Interviewer: What is the target?

Designer: Ketopantoate hydroxymethyltransferase from Bacillota, possibly just one domain of it. Our binder is a nanobody.

Interviewer: Here is the target sequence: MIPITFLEDVADYVDGRITKVVLNGYYEITDFDVKQVREGIINMEYKVHNGAVPLITLIELRDSSNNVISSNNVYVPITTDTIITQTIRVKEG

And the starting nanobody: QVQLVESGGGSVQAGGSLRLSCAASGSISSFNLMAWFRQAPGKGREGVAVIYAAGGSYDAVKGRFTISQDNAKNTLYLQMNSLKPEDTAMYYCAAAARPTSLGWDNLAGAIDYWGQGTQVTVSS

Where do they meet?

Designer: At a patch of strands and loops. Numbering each chain sequentially, the nanobody's CDR1 touches target Tyr26, and CDR2 reaches Asn24, Pro54, Thr57 and Leu58. CDR3 makes backbone hydrogen bonds to target Tyr26, Glu28, Gly51 and Ala52. All structures and outcomes here are computed, with each effect judged from a predicted interface rather than measured.

Interviewer: Taking that nanobody as the incumbent, what happens with Tyr52→Phe, Ser101→Arg and Asp105→Leu?

Designer: The candidate comes out behind in the prediction. Originally, Tyr52 rests against target Asn24, Ser101 grazes Tyr27 and Glu28, and Asp105 bonds to Gly51 through its backbone. The candidate has no reliable placement, so its contacts cannot tell us why.

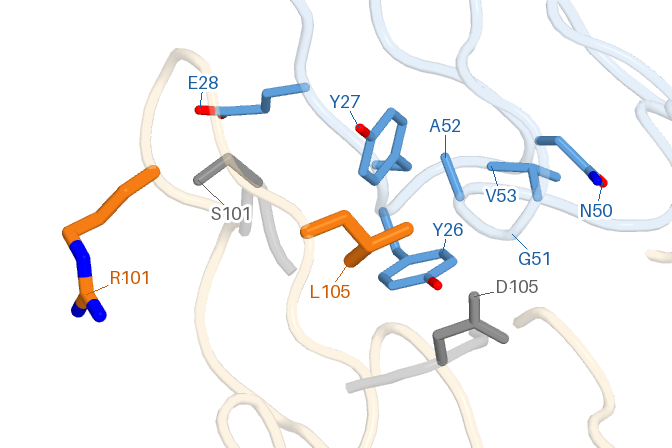
Asp105→Leu and Ser101→Arg overlaid on the earlier pose, with old side chains gray, new ones orange and target residues, including Glu28 and Gly51, blue. Only one of the repeated predictions is pictured each time, with dashes for its possible hydrogen bonds; only those that persist from model to model count as bonds in the text.

Interviewer: What about Tyr52→Glu with Ala54→Leu?

Designer: Predicted binding is reduced. Both original CDR2 residues touch target Asn24, and Ala54 also meets Leu58. No dependable pose emerges, and neither mutation can be singled out.

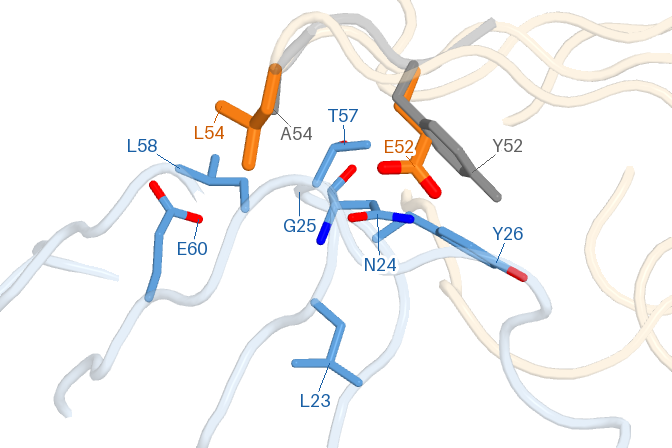
Tyr52→Glu and Ala54→Leu overlaid on the earlier pose, near target Asn24 and Leu58.

Interviewer: And Tyr58→Leu with Ser101→Arg?

Designer: This pair is predicted to be harmful. It removes the ring lying against target Pro54 and enlarges a peripheral CDR3 residue, but the new contacts are uncertain.

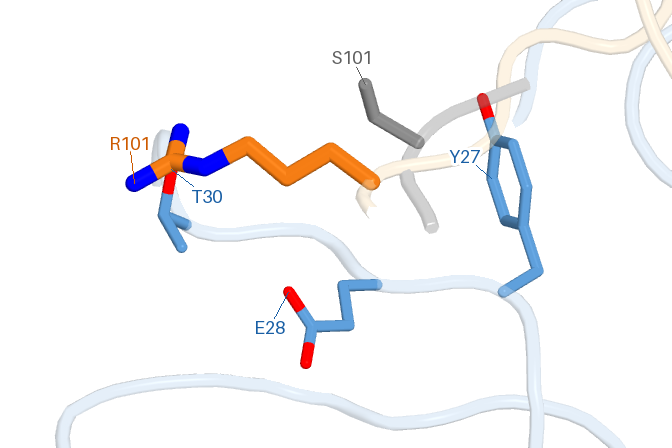
Ser101→Arg overlaid on the earlier pose, near target Tyr27, Glu28 and Thr30.

Interviewer: How do Asn32→Thr and Thr100→Phe fare?

Designer: They are predicted to impair binding. Asn32 only brushes target Gly25 and Tyr26, while Thr100 bonds to the backbone of Tyr26 and Glu28. A bulky ring might disturb that strand pairing, though no convincing pose shows it.

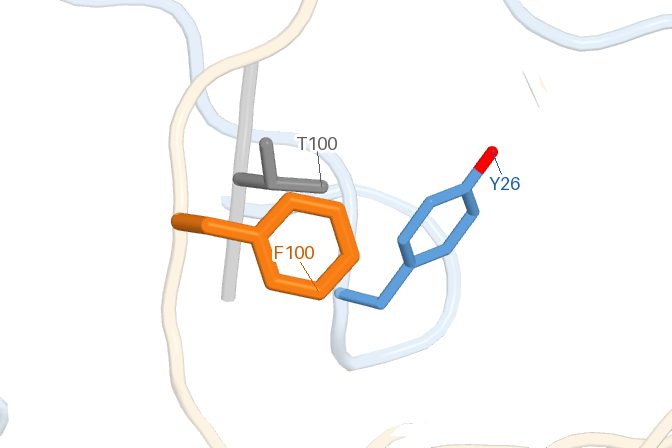
Thr100→Phe overlaid on the earlier pose, beside target Tyr26.

Interviewer: Suppose we take Ala54→Thr and Asp105→Ser.

Designer: That candidate falls behind in the prediction. It puts a polar group by target Leu58 and removes a charge by Gly51. Its placement is too uncertain to say which matters.

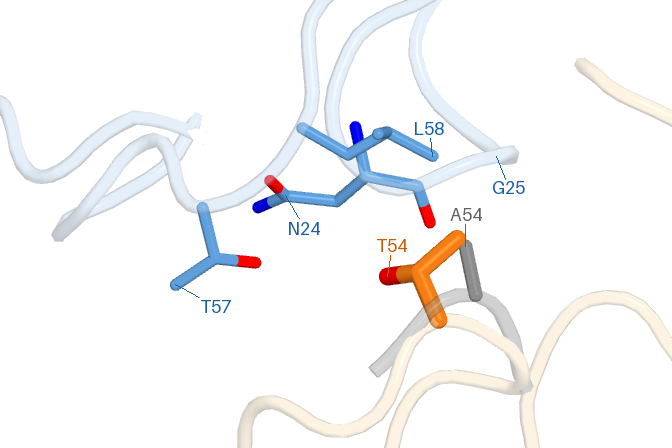
Ala54→Thr near target Asn24 and Leu58.

Interviewer: What about Asn32→Leu, Tyr52→Glu and Ser101→Arg?

Designer: This candidate comes out ahead in the prediction and becomes the incumbent. Leu32 now packs against target Tyr26, a natural partner for a nonpolar side chain. Glu52 touches and hydrogen-bonds to both Asn24 and Tyr26, where tyrosine only leaned on Asn24. Arg101 meets target Glu28 and hydrogen-bonds to Thr30. Meanwhile, binder Gly55 loses its bond to target Thr57, and binder Thr100 and Leu107 stop packing on Tyr26. Glu52 and Arg101 also appear in losing candidates, so their value seems to depend on context.

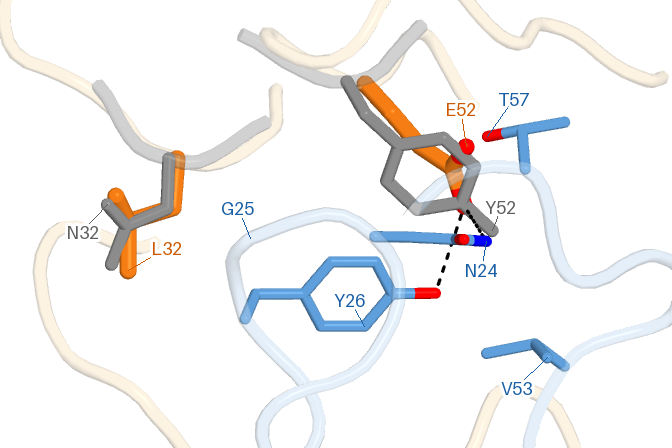
Tyr52→Glu and Asn32→Leu near target Asn24, Gly25 and Tyr26.

Interviewer: From there, what do Leu33→Ala, Trp104→Thr and Asp105→Glu do?

Designer: Predicted binding is greatly reduced, with no trustworthy pose. Leu33 covers target Tyr26, Trp104 lies against Gly51 and Pro54, and Asp105 adjoins Gly51. Shrinking two large hydrophobic residues plausibly strips away packing.

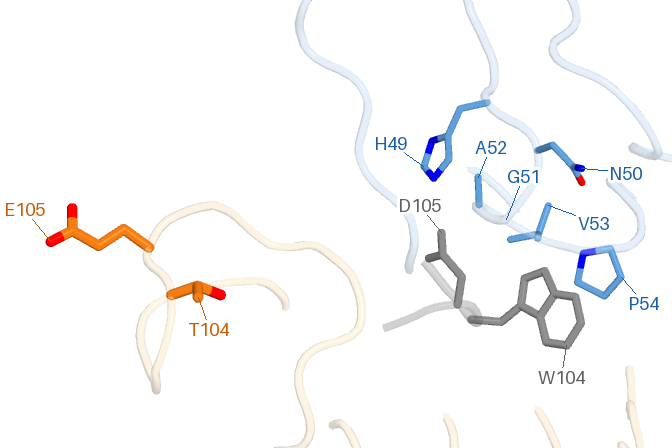
Trp104→Thr and Asp105→Glu overlaid on the earlier pose, near target Gly51 and Pro54.

Interviewer: And Leu33→Gln with Asp105→Asn?

Designer: These are predicted to be very harmful. The sizes stay similar, so the cause may be added polarity against target Tyr26 or lost charge near Gly51. No settled pose distinguishes the two.

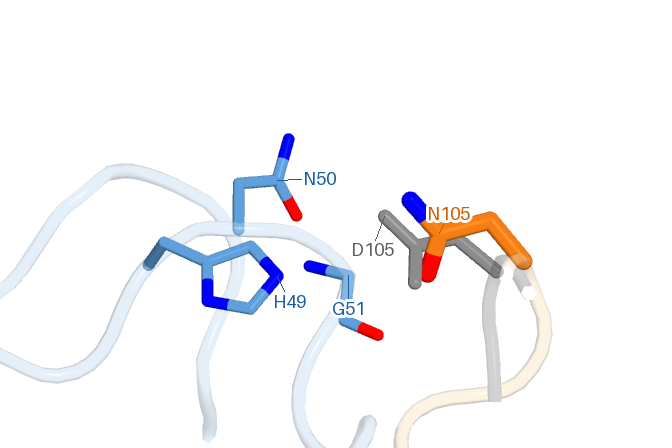
Asp105→Asn overlaid on the earlier pose, near target His49, Asn50 and Gly51.

Interviewer: How about Ala54→Leu with Ala96→Ile?

Designer: The pair is predicted to improve binding, giving a new incumbent. Ala54 by now touches only target Asn24, whereas the longer leucine also reaches Leu58, a good hydrophobic match. Position 96 has no lasting target contact either way. Leu54 is the visible explanation, but it also features in an earlier loss, and Ile96 could contribute indirectly.

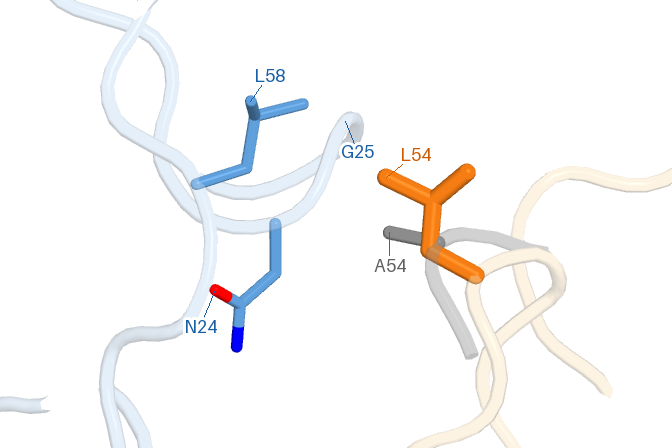
Ala54→Leu near target Asn24 and Leu58.

Interviewer: What comes of Tyr58→Leu and Arg101→Thr?

Designer: They are predicted to be helpful, and both carry forward. In the outgoing incumbent, Tyr58 hydrogen-bonds to target Tyr26 and touches Pro54; leucine keeps neither contact. Instead, binder Trp104 gains a hydrogen bond to Tyr26 and packs against Val53 and Pro54, perhaps using the vacated room. Thr101 touches target Glu28 as arginine does, suggesting that a positive charge is unnecessary there.

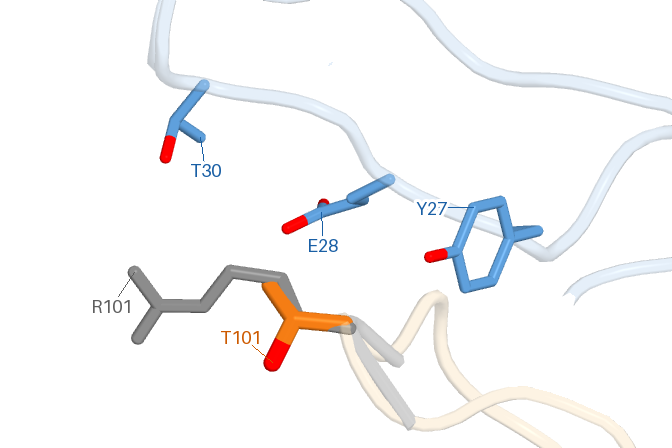
Arg101→Thr near target Tyr27, Glu28 and Thr30.

Interviewer: Consider Leu54→Ala with Leu102→Gly.

Designer: That comes out far behind in the prediction, without a clear pose. Alanine probably gives up the reach to target Leu58. Leu102 only skims target Tyr27, but glycine could loosen CDR3.

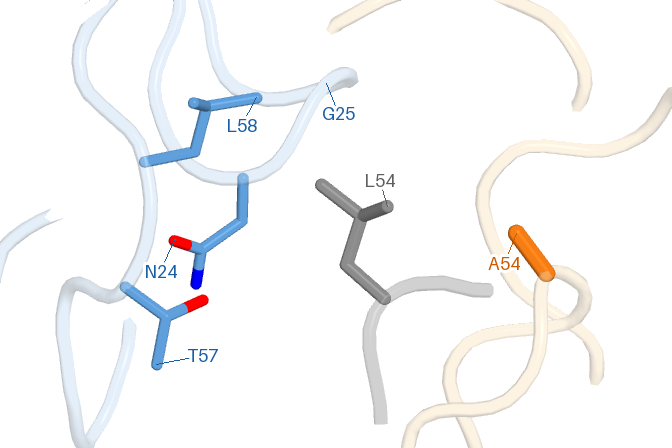
Leu54→Ala overlaid on the earlier pose, near target Asn24 and Leu58.

Interviewer: And Gly103→Leu with Asp105→Ser?

Designer: Predicted binding is sharply reduced. Gly103 lightly touches target Tyr27, Gly51 and Ala52, where leucine might crowd the loop. Asp105 now hydrogen-bonds to target His49, which serine may be too short to reach. Both ideas are inferences, since the candidate cannot be placed reliably.

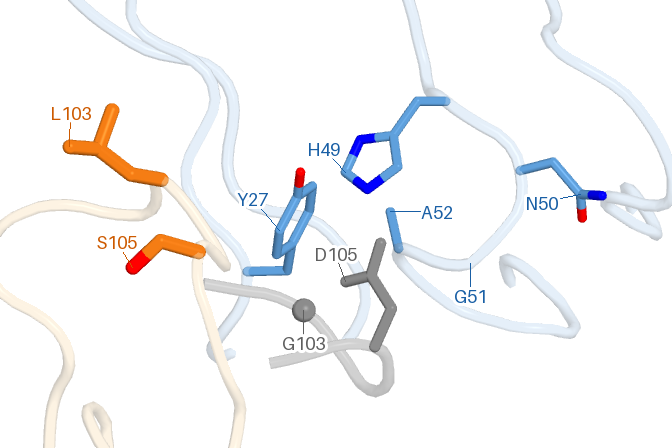
Asp105→Ser and Gly103→Leu overlaid on the earlier pose, near target Tyr27, His49 and Gly51.

Interviewer: What about Arg98→Lys, Thr100→Gly and Leu102→Gly?

Designer: Together they are predicted to impair binding severely, and the pose is unresolved. Arg98 has no consistent target contact, and Leu102 very little. Glycine could still make Thr100's backbone bonds to target Tyr26 and Glu28, but two new glycines may leave the loop too flexible.

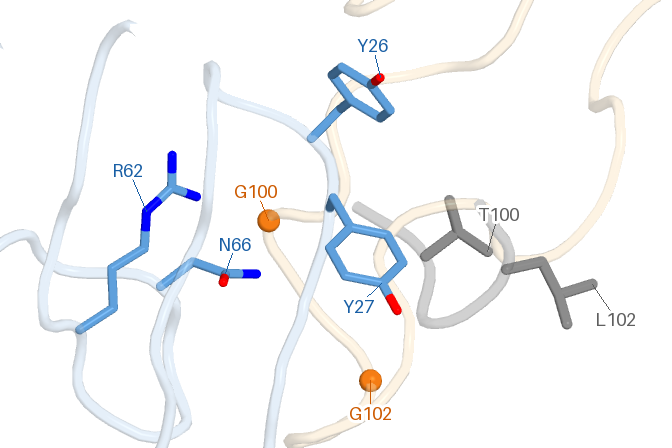
Thr100→Gly and Leu102→Gly overlaid on the earlier pose, near target Tyr26 and Tyr27.

Interviewer: How do Pro99→Tyr and Thr101→Met do?

Designer: The prediction puts them far behind. Both incumbent residues nestle against target Glu28, flanking the paired backbone. Losing proline's rigidity or adding bulk could upset that fit, though no firm pose confirms it.

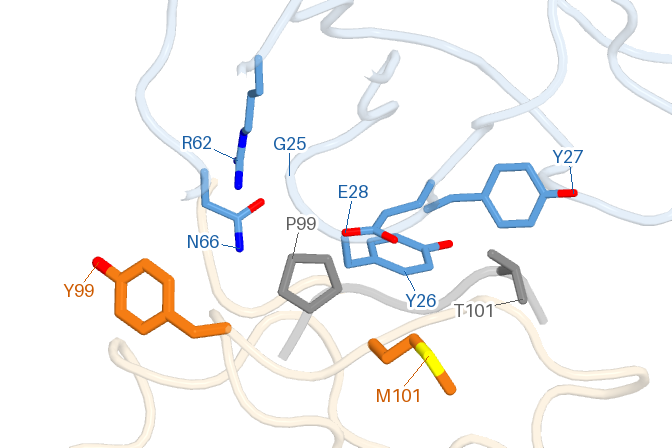
Pro99→Tyr and Thr101→Met overlaid on the earlier pose, near target Tyr26, Tyr27 and Glu28.

Interviewer: And Glu52→Asp with Trp104→Phe?

Designer: They are predicted to be very harmful, leaving no credible placement. Both incumbent residues hydrogen-bond to target Tyr26. Aspartate may fall short of it and Asn24, while phenylalanine lacks tryptophan's ring NH and offers less surface to Val53 and Pro54.

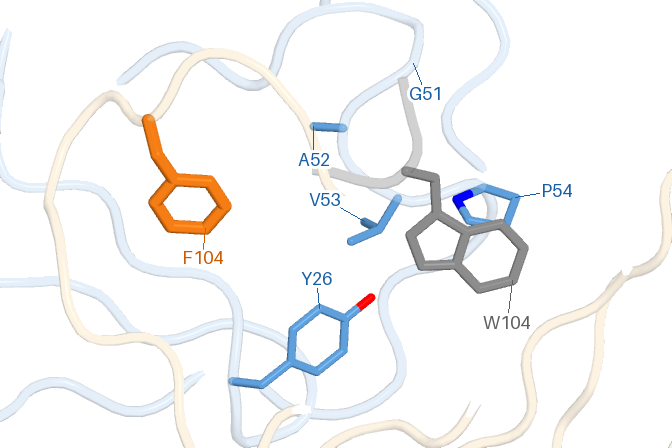
Trp104→Phe overlaid on the earlier pose, near target Tyr26, Val53 and Pro54.

Interviewer: What about Leu32→Ile with Thr101→Tyr?

Designer: Predicted binding is much reduced. Isoleucine's earlier branch may fit target Tyr26 less well than leucine, or tyrosine may crowd Glu28. Without a secure pose, the cause stays open.

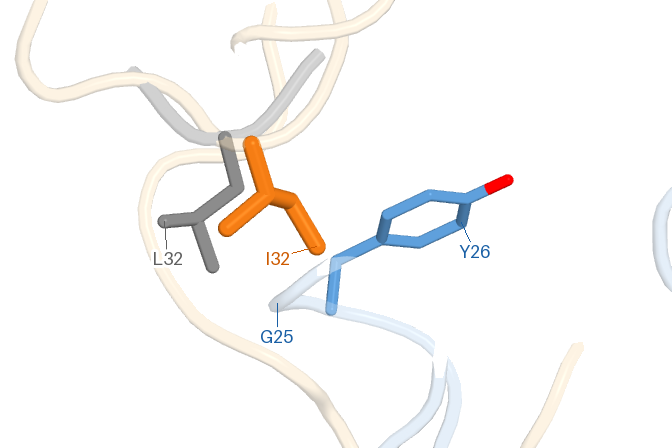
Leu32→Ile overlaid on the earlier pose, near target Gly25 and Tyr26.

Interviewer: Which design is best overall?

Designer: The one carrying Asn32→Leu, Tyr52→Glu, Ala54→Leu, Tyr58→Leu, Ala96→Ile and Ser101→Thr. It comes out far ahead of the start in the prediction, with a moderately confident interface.

Its sequence is: QVQLVESGGGSVQAGGSLRLSCAASGSISSFLLMAWFRQAPGKGREGVAVIEALGGSLDAVKGRFTISQDNAKNTLYLQMNSLKPEDTAMYYCAAIARPTTLGWDNLAGAIDYWGQGTQVTVSS

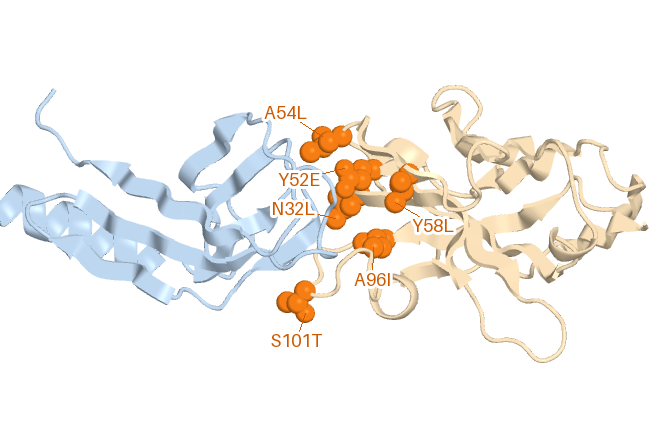
The whole final complex, with the target pale blue, the binder pale orange and side chains that differ from the start as orange spheres.

Interviewer: So what does this target want from a binder?

Designer: The predictions favor surrounding target Tyr26 with nonpolar packing from binder Leu32 and Leu33, and hydrogen bonds from Glu52 and Trp104. Glu52 also bonds to target Asn24, and a leucine at binder position 54 spans Asn24 and Leu58.

In CDR3, they favor compact Pro99 and Thr101 around Thr100, whose backbone pairs with target Tyr26 and Glu28. Binder Trp104 and Asp105 hold the target's loop through backbone bonds, with the large ring against Val53 and Pro54 and the aspartate bonding to His49.

They disfavor new aromatic bulk at binder positions 99 to 101, extra glycines in CDR3, smaller or polar replacements for Leu33, and changes to Trp104 or Asp105. Every candidate combines mutations, so these preferences are inferred from combinations and are not established for any single residue.